# An antibody Fv against the HPr-like protein Crh

The target is Crh, a bacterial HPr-like protein: MHARAAAKIVQVGVKFKCRIFFEKDGIEVNGKSLLGILTLGCPQGSRLIVRTEGPDAREAMEALGRLIEDKFGED

The starting binder is an antibody Fv: VH: QVQLVQSGAEVRKPGASVKVSCKASGDSFSKDTISWVRQAPGQGLEWMGSIVAAYGIAAYAQKFQGRVTITADESTSTAYMELSSLRSEDTAIYYCARFSYRKNASDSWGKGTLVTVSS VL: DIQMTQSPSTLSASIGDRVTITCRASEGVTNFLAWYQQKPGKAPKLLIYKASNLQSGAPSRFSGSGSGTDFTLTISSLQPDDFATYYCQQTWSEPYTFGGGTKLEIK

Folding the sequences together gives this model.
């Protein structure tokens, strides 16, 4: 995962009120935490679980899903 | 288990800078985060910042933004914390710790480096 | 920044007592909460991670509970080795702030 991509994830996530979790290989991080997202280090094609909880959880999931499907604009 | 070996005590005058090192032994450095936490005499613990060693990217507490620089050298498994424009209130023990994202906690700590700032 | 408020700041107790220390976050931190023990002149030592998980090697008389904003550390039967200062830390959102500490003293 490129540092620019991690920054984009955080920039998108902080716009929402809900809690955002990213998970890979048993490690769960705050989706609004740059350090946490960087630690996951998701290579292209890796399995990544995104979970959102709270008031705007659906909207957050959709926004993050699009960003991840675009492979953070790096393809 | 991982061990974190910190550099020795430092004495500085106000206005100077100090750079403390933290060398990891074992296999802890590659995927975990190194945190820097300080403790002034008789006071509590204060998170200064952390670095993801693989990326060389750090985050800092706002209080230290602009005065602290945290870096890492993956080839030597060593993290560094540099604090500039030192004041007497920066006298403290400076700890490095391995932050485990599996635990979301610092599960290994260096023994600390005393930095004394005296006029 | 998320502020962590520990109480009490000092606690006097006798060997064998059940001890409870509390930690409150200014906003929700999920279960991203750790407890550390520190003895004078020593580095902190992890006791509890993710609010309720006992660190390997920590005595089973230690337990943690809570989520969101309110957390407790409990020592079921106080032993001589437990007289120390205890810190909570939230690790949900940078800066990863600590509570002010609770000094546990012999009565």
């Amino acid at each position: 995962m490129h540092a620019r991509a991690a920054a984009k994830i955080v920039q998108v996530g902080v716009k929402f009120k809900c809690r955002i979790f990213f998970e890979k290989d048993g490690i769960e991080v705050n989706g609004k935490s740059l350090l946490g997202i960087l630690t996951l280090g998701c290579p292209q094609g890796s399995r990544l679980i995104v979970r959102t909880e709270g008031p705007d959880a659906r909207e957050a999931m959709e926004a993050l899903g699009r960003l991840i499907e675009d492979k953070f604009g790096e393809d | 288990q991982v061990q974190l070996v910190q550099s020795g005590a430092e004495v500085r005058k106000p206005g100077a800078s100090v750079k403390v090192s933290c060398k990891a032994s074992g296999d802890s450095f590659s995927k975990d985060t190194i945190s820097w936490v300080r403790q002034a005499p008789g006071q509590g613990l204060e998170w200064m910042g952390s670095i993801v060693a693989a990326y060389g990217i750090a985050a800092y507490a706002q209080k230290f933004q602009g005065r602290v620089t945290i870096t890492a050298d993956e080839s030597t498994s060593t993290a560094y914390m540099e604090l500039s424009s030192l004041r007497s209130e920066d006298t403290a023990i400076y700890y490095c710790a391995r932050f485990s994202y599996r635990k979301n906690a610092s599960d290994s700590w260096g023994k600390g480096t005393l930095v004394t700032v005296s006029s | 920044d998320i502020q962590m408020t520990q109480s009490p700041s000092t606690l006097s107790a006798s060997i064998g007592d059940r001890v409870t220390i509390t930690c409150r976050a200014s906003e929700g931190v999920t279960n991203f909460l750790a407890w550390y023990q520190q003895k004078p002149g020593k580095a902190p030592k992890l006791l509890i991670y993710k609010a309720s998980n006992l660190q390997s090697g920590a005595p089973s008389r230690f337990s943690g509970s809570g989520s969101g904003t309110d957390f407790t550390l409990t020592i079921s039967s106080l032993q001589p080795d437990d007289f120390a200062t205890y810190y909570c830390q939230q690790t949900w959102s940078e800066p990863y702030t600590f509570g002010g500490g609770t000094k546990l003293e012999i009565k």

The site combines a helical stretch around L34 to T39, strands carrying R19, F21 and I27 to N30, loop residues D25 and S33, and the N-terminus. Binder residues take the prefix H: (heavy) or L: (light), and target residues have none. Numbering is sequential along each chain, with no antibody scheme.

Nothing here was measured: all structures and outcomes come from structure prediction. Each step modifies the baseline, the best design so far, and is compared with it.

## The heavy chain against the helix

Step 1. With H:T33->R in place, the binder is predicted to underperform the baseline. This CDR-H1 threonine only grazes T39, whereas arginine hydrogen-bonds to it and lies against L35. But H:Y101 shifts from V29 and G36 toward I27, and H:R102 loses its bond to the D25 backbone. The long side chain probably crowds CDR-H3.

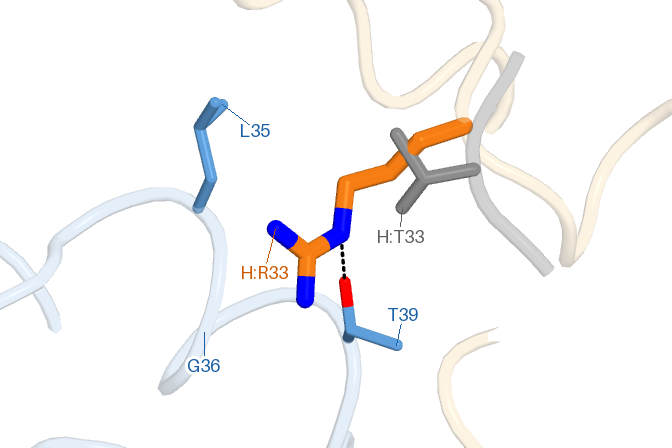
H:T33->R beside L35, G36 and T39, with the old side chain gray, the new one orange and target residues blue. Each close-up shows one of several predicted models, with close polar atoms joined by dashes; some don't hold up in repeat predictions, and the text doesn't count them.

Step 2. Computationally, the binder carrying H:V52->Y, H:Y101->M and H:R102->K binds far less favorably than the baseline. The original residues cover L35 and L38 (H:V52), the surface from V29 to T39 (H:Y101), and D25 and I27 (H:R102). The variant cannot be placed reliably on the target, so we cannot say which substitution does the damage.

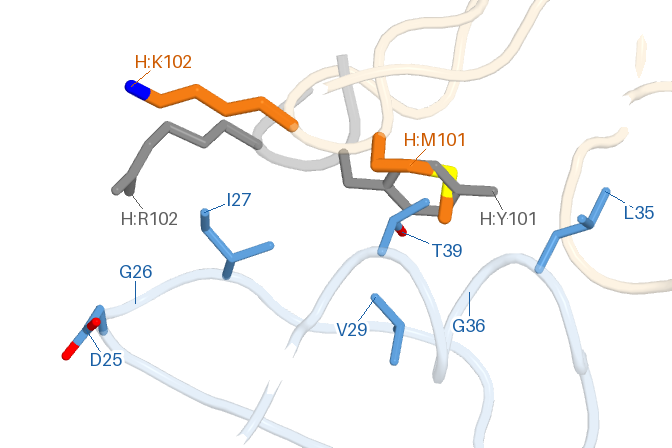
H:Y101->M and H:R102->K, with D25, I27, V29, L35 and T39.

## Around the rim

Step 3. H:A105->S produces predicted binding equivalent to the baseline's. Neither residue at this CDR-H3 position keeps hold of the target, so the added hydroxyl has no partner there. L:Y96 loses its hydrogen bond to S33, at no evident cost.

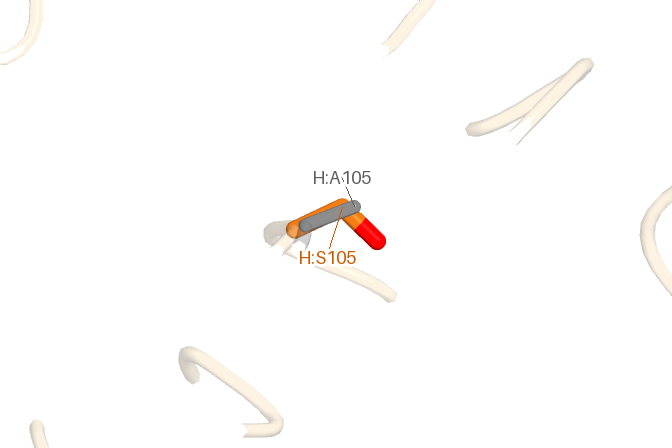
H:A105->S, with no target residue near enough to draw.

Step 4. Introducing L:S93->F leaves the modelled affinity about where it was. The CDR-L3 serine brushes N30, while the phenyl ring rests against K32, and L:Y96 picks up L35. Covering a flexible lysine may simply be worth little.

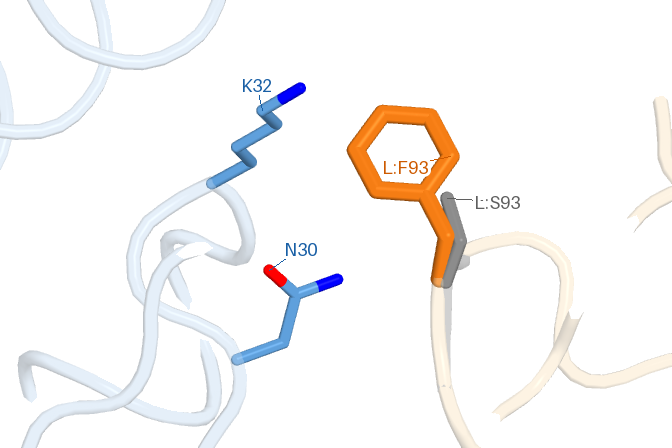
L:S93->F beside N30 and K32.

Step 5. With H:Y55->F, the binder is expected to match the baseline. This CDR-H2 ring stays against L38, but without its hydroxyl it gives up the hydrogen bond to the M1 backbone. That bond appears dispensable, perhaps because water serves a chain terminus equally well.

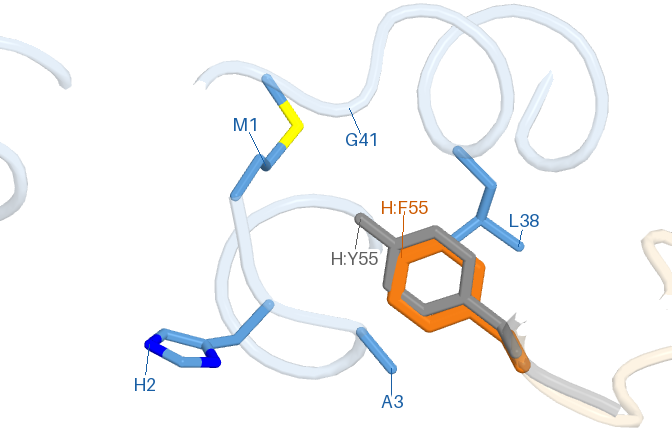
H:Y55->F near M1, A3 and L38.

## The strands and the adjoining helix

Step 6. The binder carrying L:T30->L, L:S93->V and L:Y96->W is computed to bind less favorably than the baseline. Leucine keeps the threonine's contacts with R19 and F21, and valine only skims N30 and K32. Tryptophan trades the tyrosine's S33 bond for contact with L35. Elsewhere, L:F32 leaves V29 and H:R102 loses its D25 bond, so the added hydrophobic bulk may unsettle the fit.

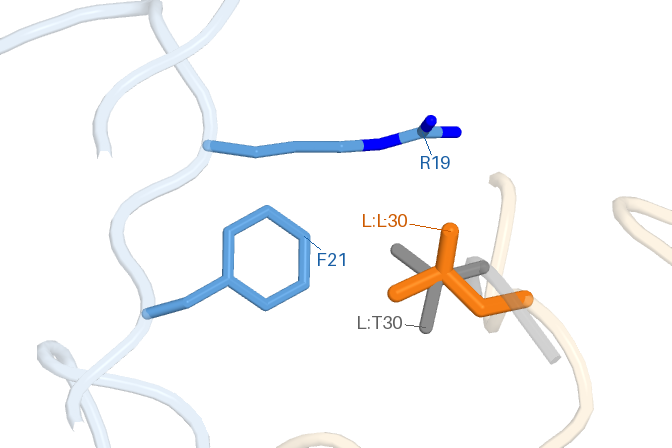
L:T30->L against R19 and F21.

Step 7. Together, H:I57->P, H:N104->D and L:F32->W produce looser predicted binding. The CDR-L1 tryptophan extends from V29 to E28 and N30, but proline largely surrenders the isoleucine's hold on A3 and L38. Aspartate loses the asparagine's bond to the E28 backbone and puts negative charge near a glutamate. H:S50 also replaces H:V52 against L35. The losses plausibly outweigh the broader ring.

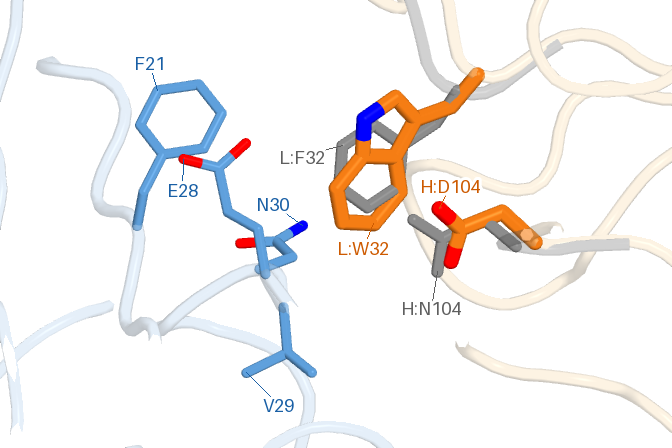
L:F32->W and H:N104->D, with F21, E28, V29 and N30.

Step 8. Introducing H:T33->W, H:V52->L and L:F32->L lowers the predicted affinity. Tryptophan reaches L35 and G36 and bonds to T39, but H:L52 keeps only L38, and L:L32 falls short of V29. As in step 1, H:Y101 loses V29 and G36 and H:R102 loses its D25 bond. The repetition suggests that bulk at H:33 competes with CDR-H3 for space.

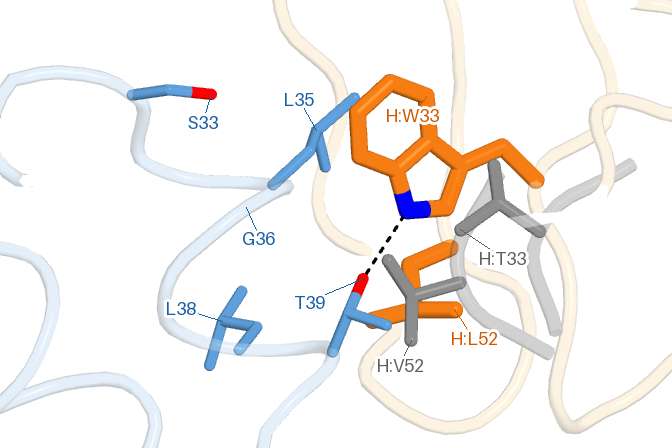
H:V52->L and H:T33->W near L35, G36, L38 and T39.

## The surface between V29 and T39

Step 9. With H:Y55->K, H:Y101->N and L:F32->H, the binder is predicted to match the baseline. Lysine keeps the M1 bond but leaves L38, asparagine retains only T39, and histidine just brushes E28 and V29. Although H:V52 lets go of L35, H:W47, H:S50 and L:Y96 close around it, which may compensate for the lost aromatic contacts.

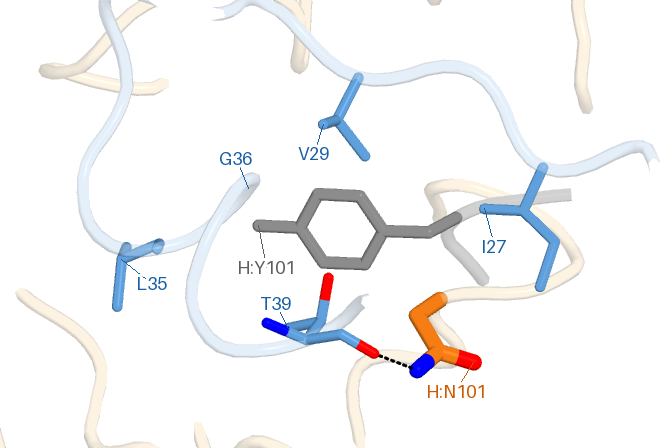
H:Y101->N, with I27, V29, L35, G36 and T39.

Step 10. Computationally, the binder carrying H:Y101->W binds more favorably than the baseline. The indole keeps the tyrosine's contacts with V29, L35, G36 and T39 and adds a hydrogen bond to T39, although H:V52 slips off L38. Glycine leaves room for a broad, flat ring, and this one seems to suit both the nonpolar surface and the threonine at its edge. This design becomes the baseline.

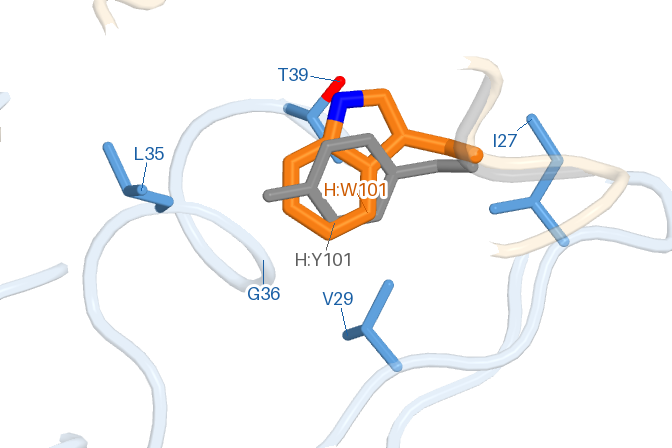
H:Y101->W, with I27, V29, L35, G36 and T39.

## Around L35 and S33

Step 11. H:S50->T produces essentially the same predicted binding as the new baseline. The extra methyl group turns a glancing approach to L35 into real packing. That is sensible chemistry beside a leucine, but apparently too little alone, and it is not kept.

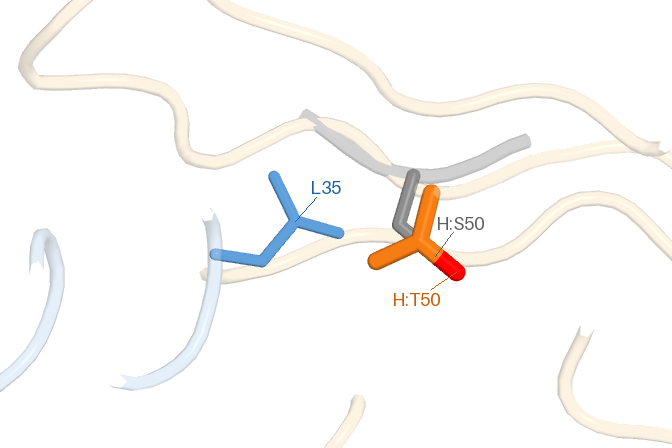
H:S50->T beside L35.

Step 12. Introducing H:I57->V, H:R102->V and L:E94->L lowers the modelled affinity. H:V57 still meets L38, H:V102 still meets I27, and L:L94 still meets L35. H:W101 even gains I27, and L:T30 gains R19. What disappears is polar: the arginine's bond to the D25 backbone and the glutamate's to S33. Nonpolar side chains cannot replace these, which probably explains the loss.

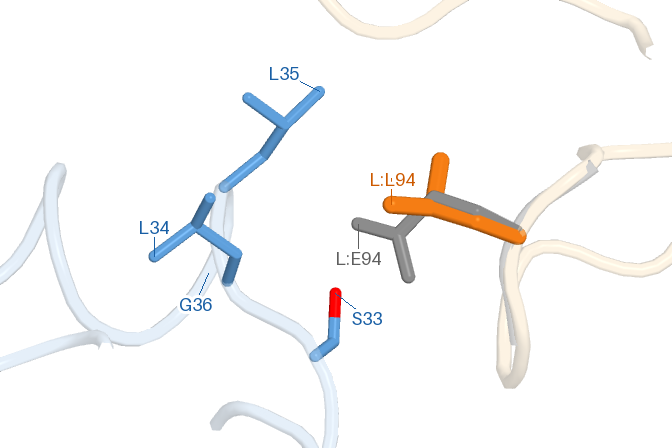
L:E94->L near S33, L34, L35 and G36.

## The flanks of the central patch

Step 13. With H:T33->L, H:Y55->L and L:F32->N, the binder is expected to underperform the baseline. H:L33 reaches L35, but H:V52 loses it and H:R102 again loses its D25 bond. H:L55 keeps L38 without the M1 bond, and L:N32 leaves V29 altogether. Crowding from H:33 and the missing light-chain ring are both plausible causes.

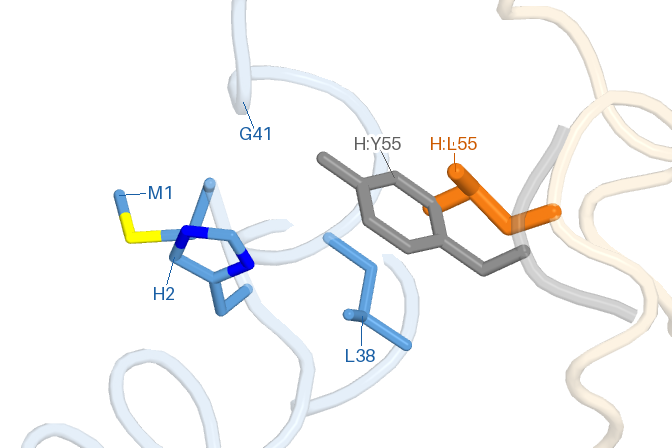
H:Y55->L near M1, H2, L38 and G41.

Step 14. The binder carrying H:I57->V, H:W101->Y and L:Y96->L is computed to bind comparably to the baseline. Tyrosine gives up L35 and the T39 bond, L:L96 loses even its slight contact, and L:E94 packs less closely. However, H:V57 adds L34 and L35 to L38, and L:F32 gains E28. These gains may offset the smaller ring. The baseline keeps its tryptophan.

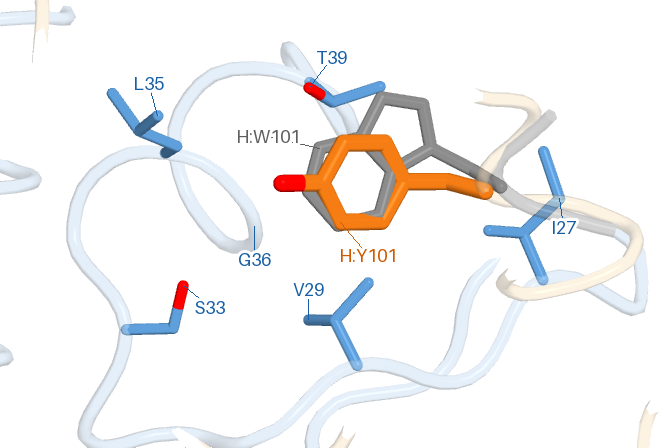
H:W101->Y, with I27, V29, S33, L35, G36 and T39.

Step 15. H:Y55->K, H:N104->D and L:E94->N together produce looser predicted binding. Lysine again holds M1 but not L38, and aspartate, like the asparagine in this baseline, merely grazes E28. The shorter L:N94 loses both S33 and L35. Since H:K55 was tolerated in step 9, I suspect the lost S33 bond or the charge near E28, though neither is isolated.

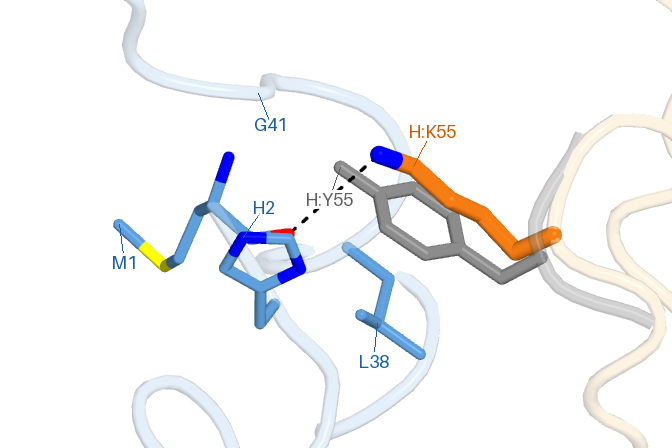
H:Y55->K near M1, H2, L38 and G41.

## Along the helix from L34 to T39

Step 16. Introducing H:A59->W keeps the predicted affinity about level. The CDR-H2 alanine already touches L35; tryptophan adds L34, and L:Y96 settles against L35. There is evidently room for a ring here, but the contacts do not explain why it brings no gain.

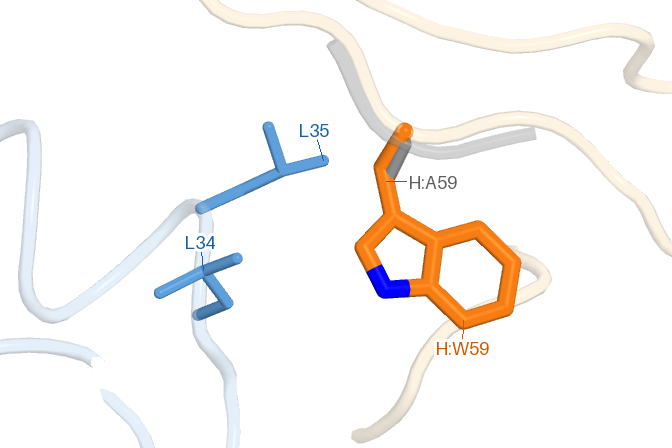
H:A59->W against L34 and L35.

Step 17. With H:W101->D, the binder is predicted to underperform the baseline. Aspartate touches only T39, without the hydrogen bond, and abandons V29, L35 and G36. H:W47 and H:S50 move onto L35 and H:V52 regains L38, but apparently not enough. Neutral asparagine was tolerated in step 9, among other changes and against a tyrosine baseline, so charge may matter as well as size.

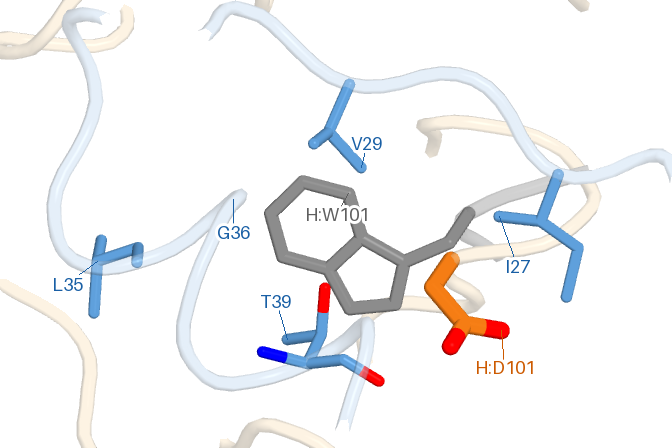
H:W101->D, with I27, V29, L35, G36 and T39.

Step 18. Computationally, the binder carrying H:D32->L, H:S50->T and H:Y55->H binds more favorably than the baseline. Histidine stays against L38 and hydrogen-bonds to its backbone instead of M1's, a possibly firmer anchor than the terminus. Threonine presses against L35, as it did without benefit in step 11. Neither residue at H:32 makes lasting target contact, so any effect there is presumably indirect. The gain belongs to the set, and all three are kept.

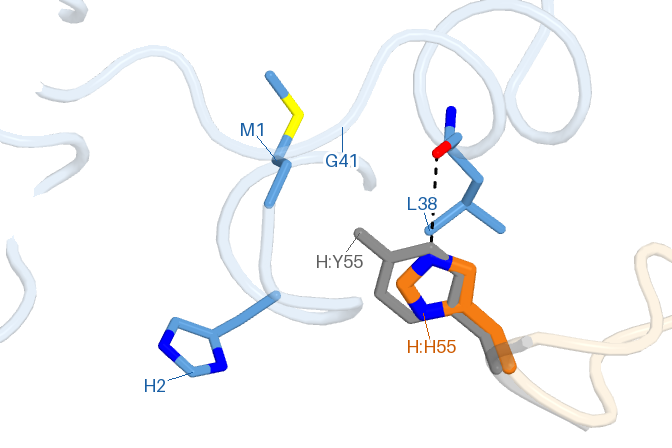
H:Y55->H near M1, H2, L38 and G41.

## The resulting complex

The best design overall comes from step 18: VH: QVQLVQSGAEVRKPGASVKVSCKASGDSFSKLTISWVRQAPGQGLEWMGTIVAAHGIAAYAQKFQGRVTITADESTSTAYMELSSLRSEDTAIYYCARFSWRKNASDSWGKGTLVTVSS VL: DIQMTQSPSTLSASIGDRVTITCRASEGVTNFLAWYQQKPGKAPKLLIYKASNLQSGAPSRFSGSGSGTDFTLTISSLQPDDFATYYCQQTWSEPYTFGGGTKLEIK

It carries H:D32->L, H:S50->T, H:Y55->H and H:Y101->W. It is predicted to bind far better than the starting Fv, with moderate confidence in the modelled interface.

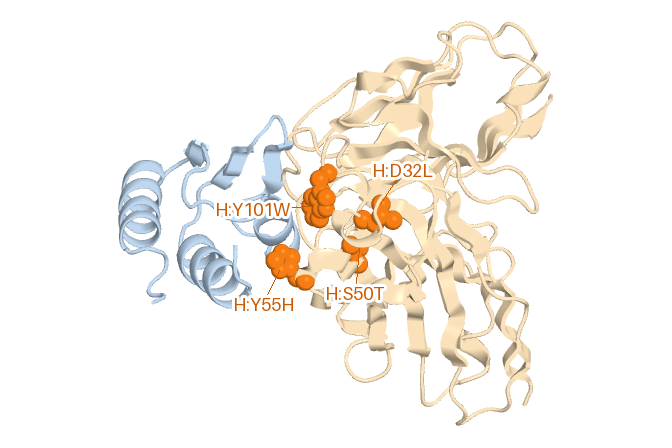
The whole final complex, with the target pale blue, the binder pale orange and side chains that differ from the start as orange spheres.

## What Crh wants from a binder

The predictions favor a broad aromatic at H:101, spanning I27, V29, L35, G36 and T39 and hydrogen-bonding to T39. Tryptophan here is the only substitution that improves predicted binding on its own. Compact side chains at H:50, H:52 and H:59 surround L35, while H:I57 and H:H55 cover L38, the histidine also bonding to its backbone.

Around this nonpolar center, the favored designs keep H:R102 bonded to the D25 backbone and L:E94 to S33. They also keep L:F32 against V29, and L:W92 across R19, F21 and N30, although the latter was never varied.

The predictions argue against enlarging H:T33 and against aspartate at H:101. Less certainly, since these changes came only in combinations, they disfavor aspartate near E28 and the removal of the D25 and S33 anchors. Extra rings at L:93 or H:59 bring no predicted gain: a new contact seems worth having only when it fits the local chemistry and leaves the central ones in place.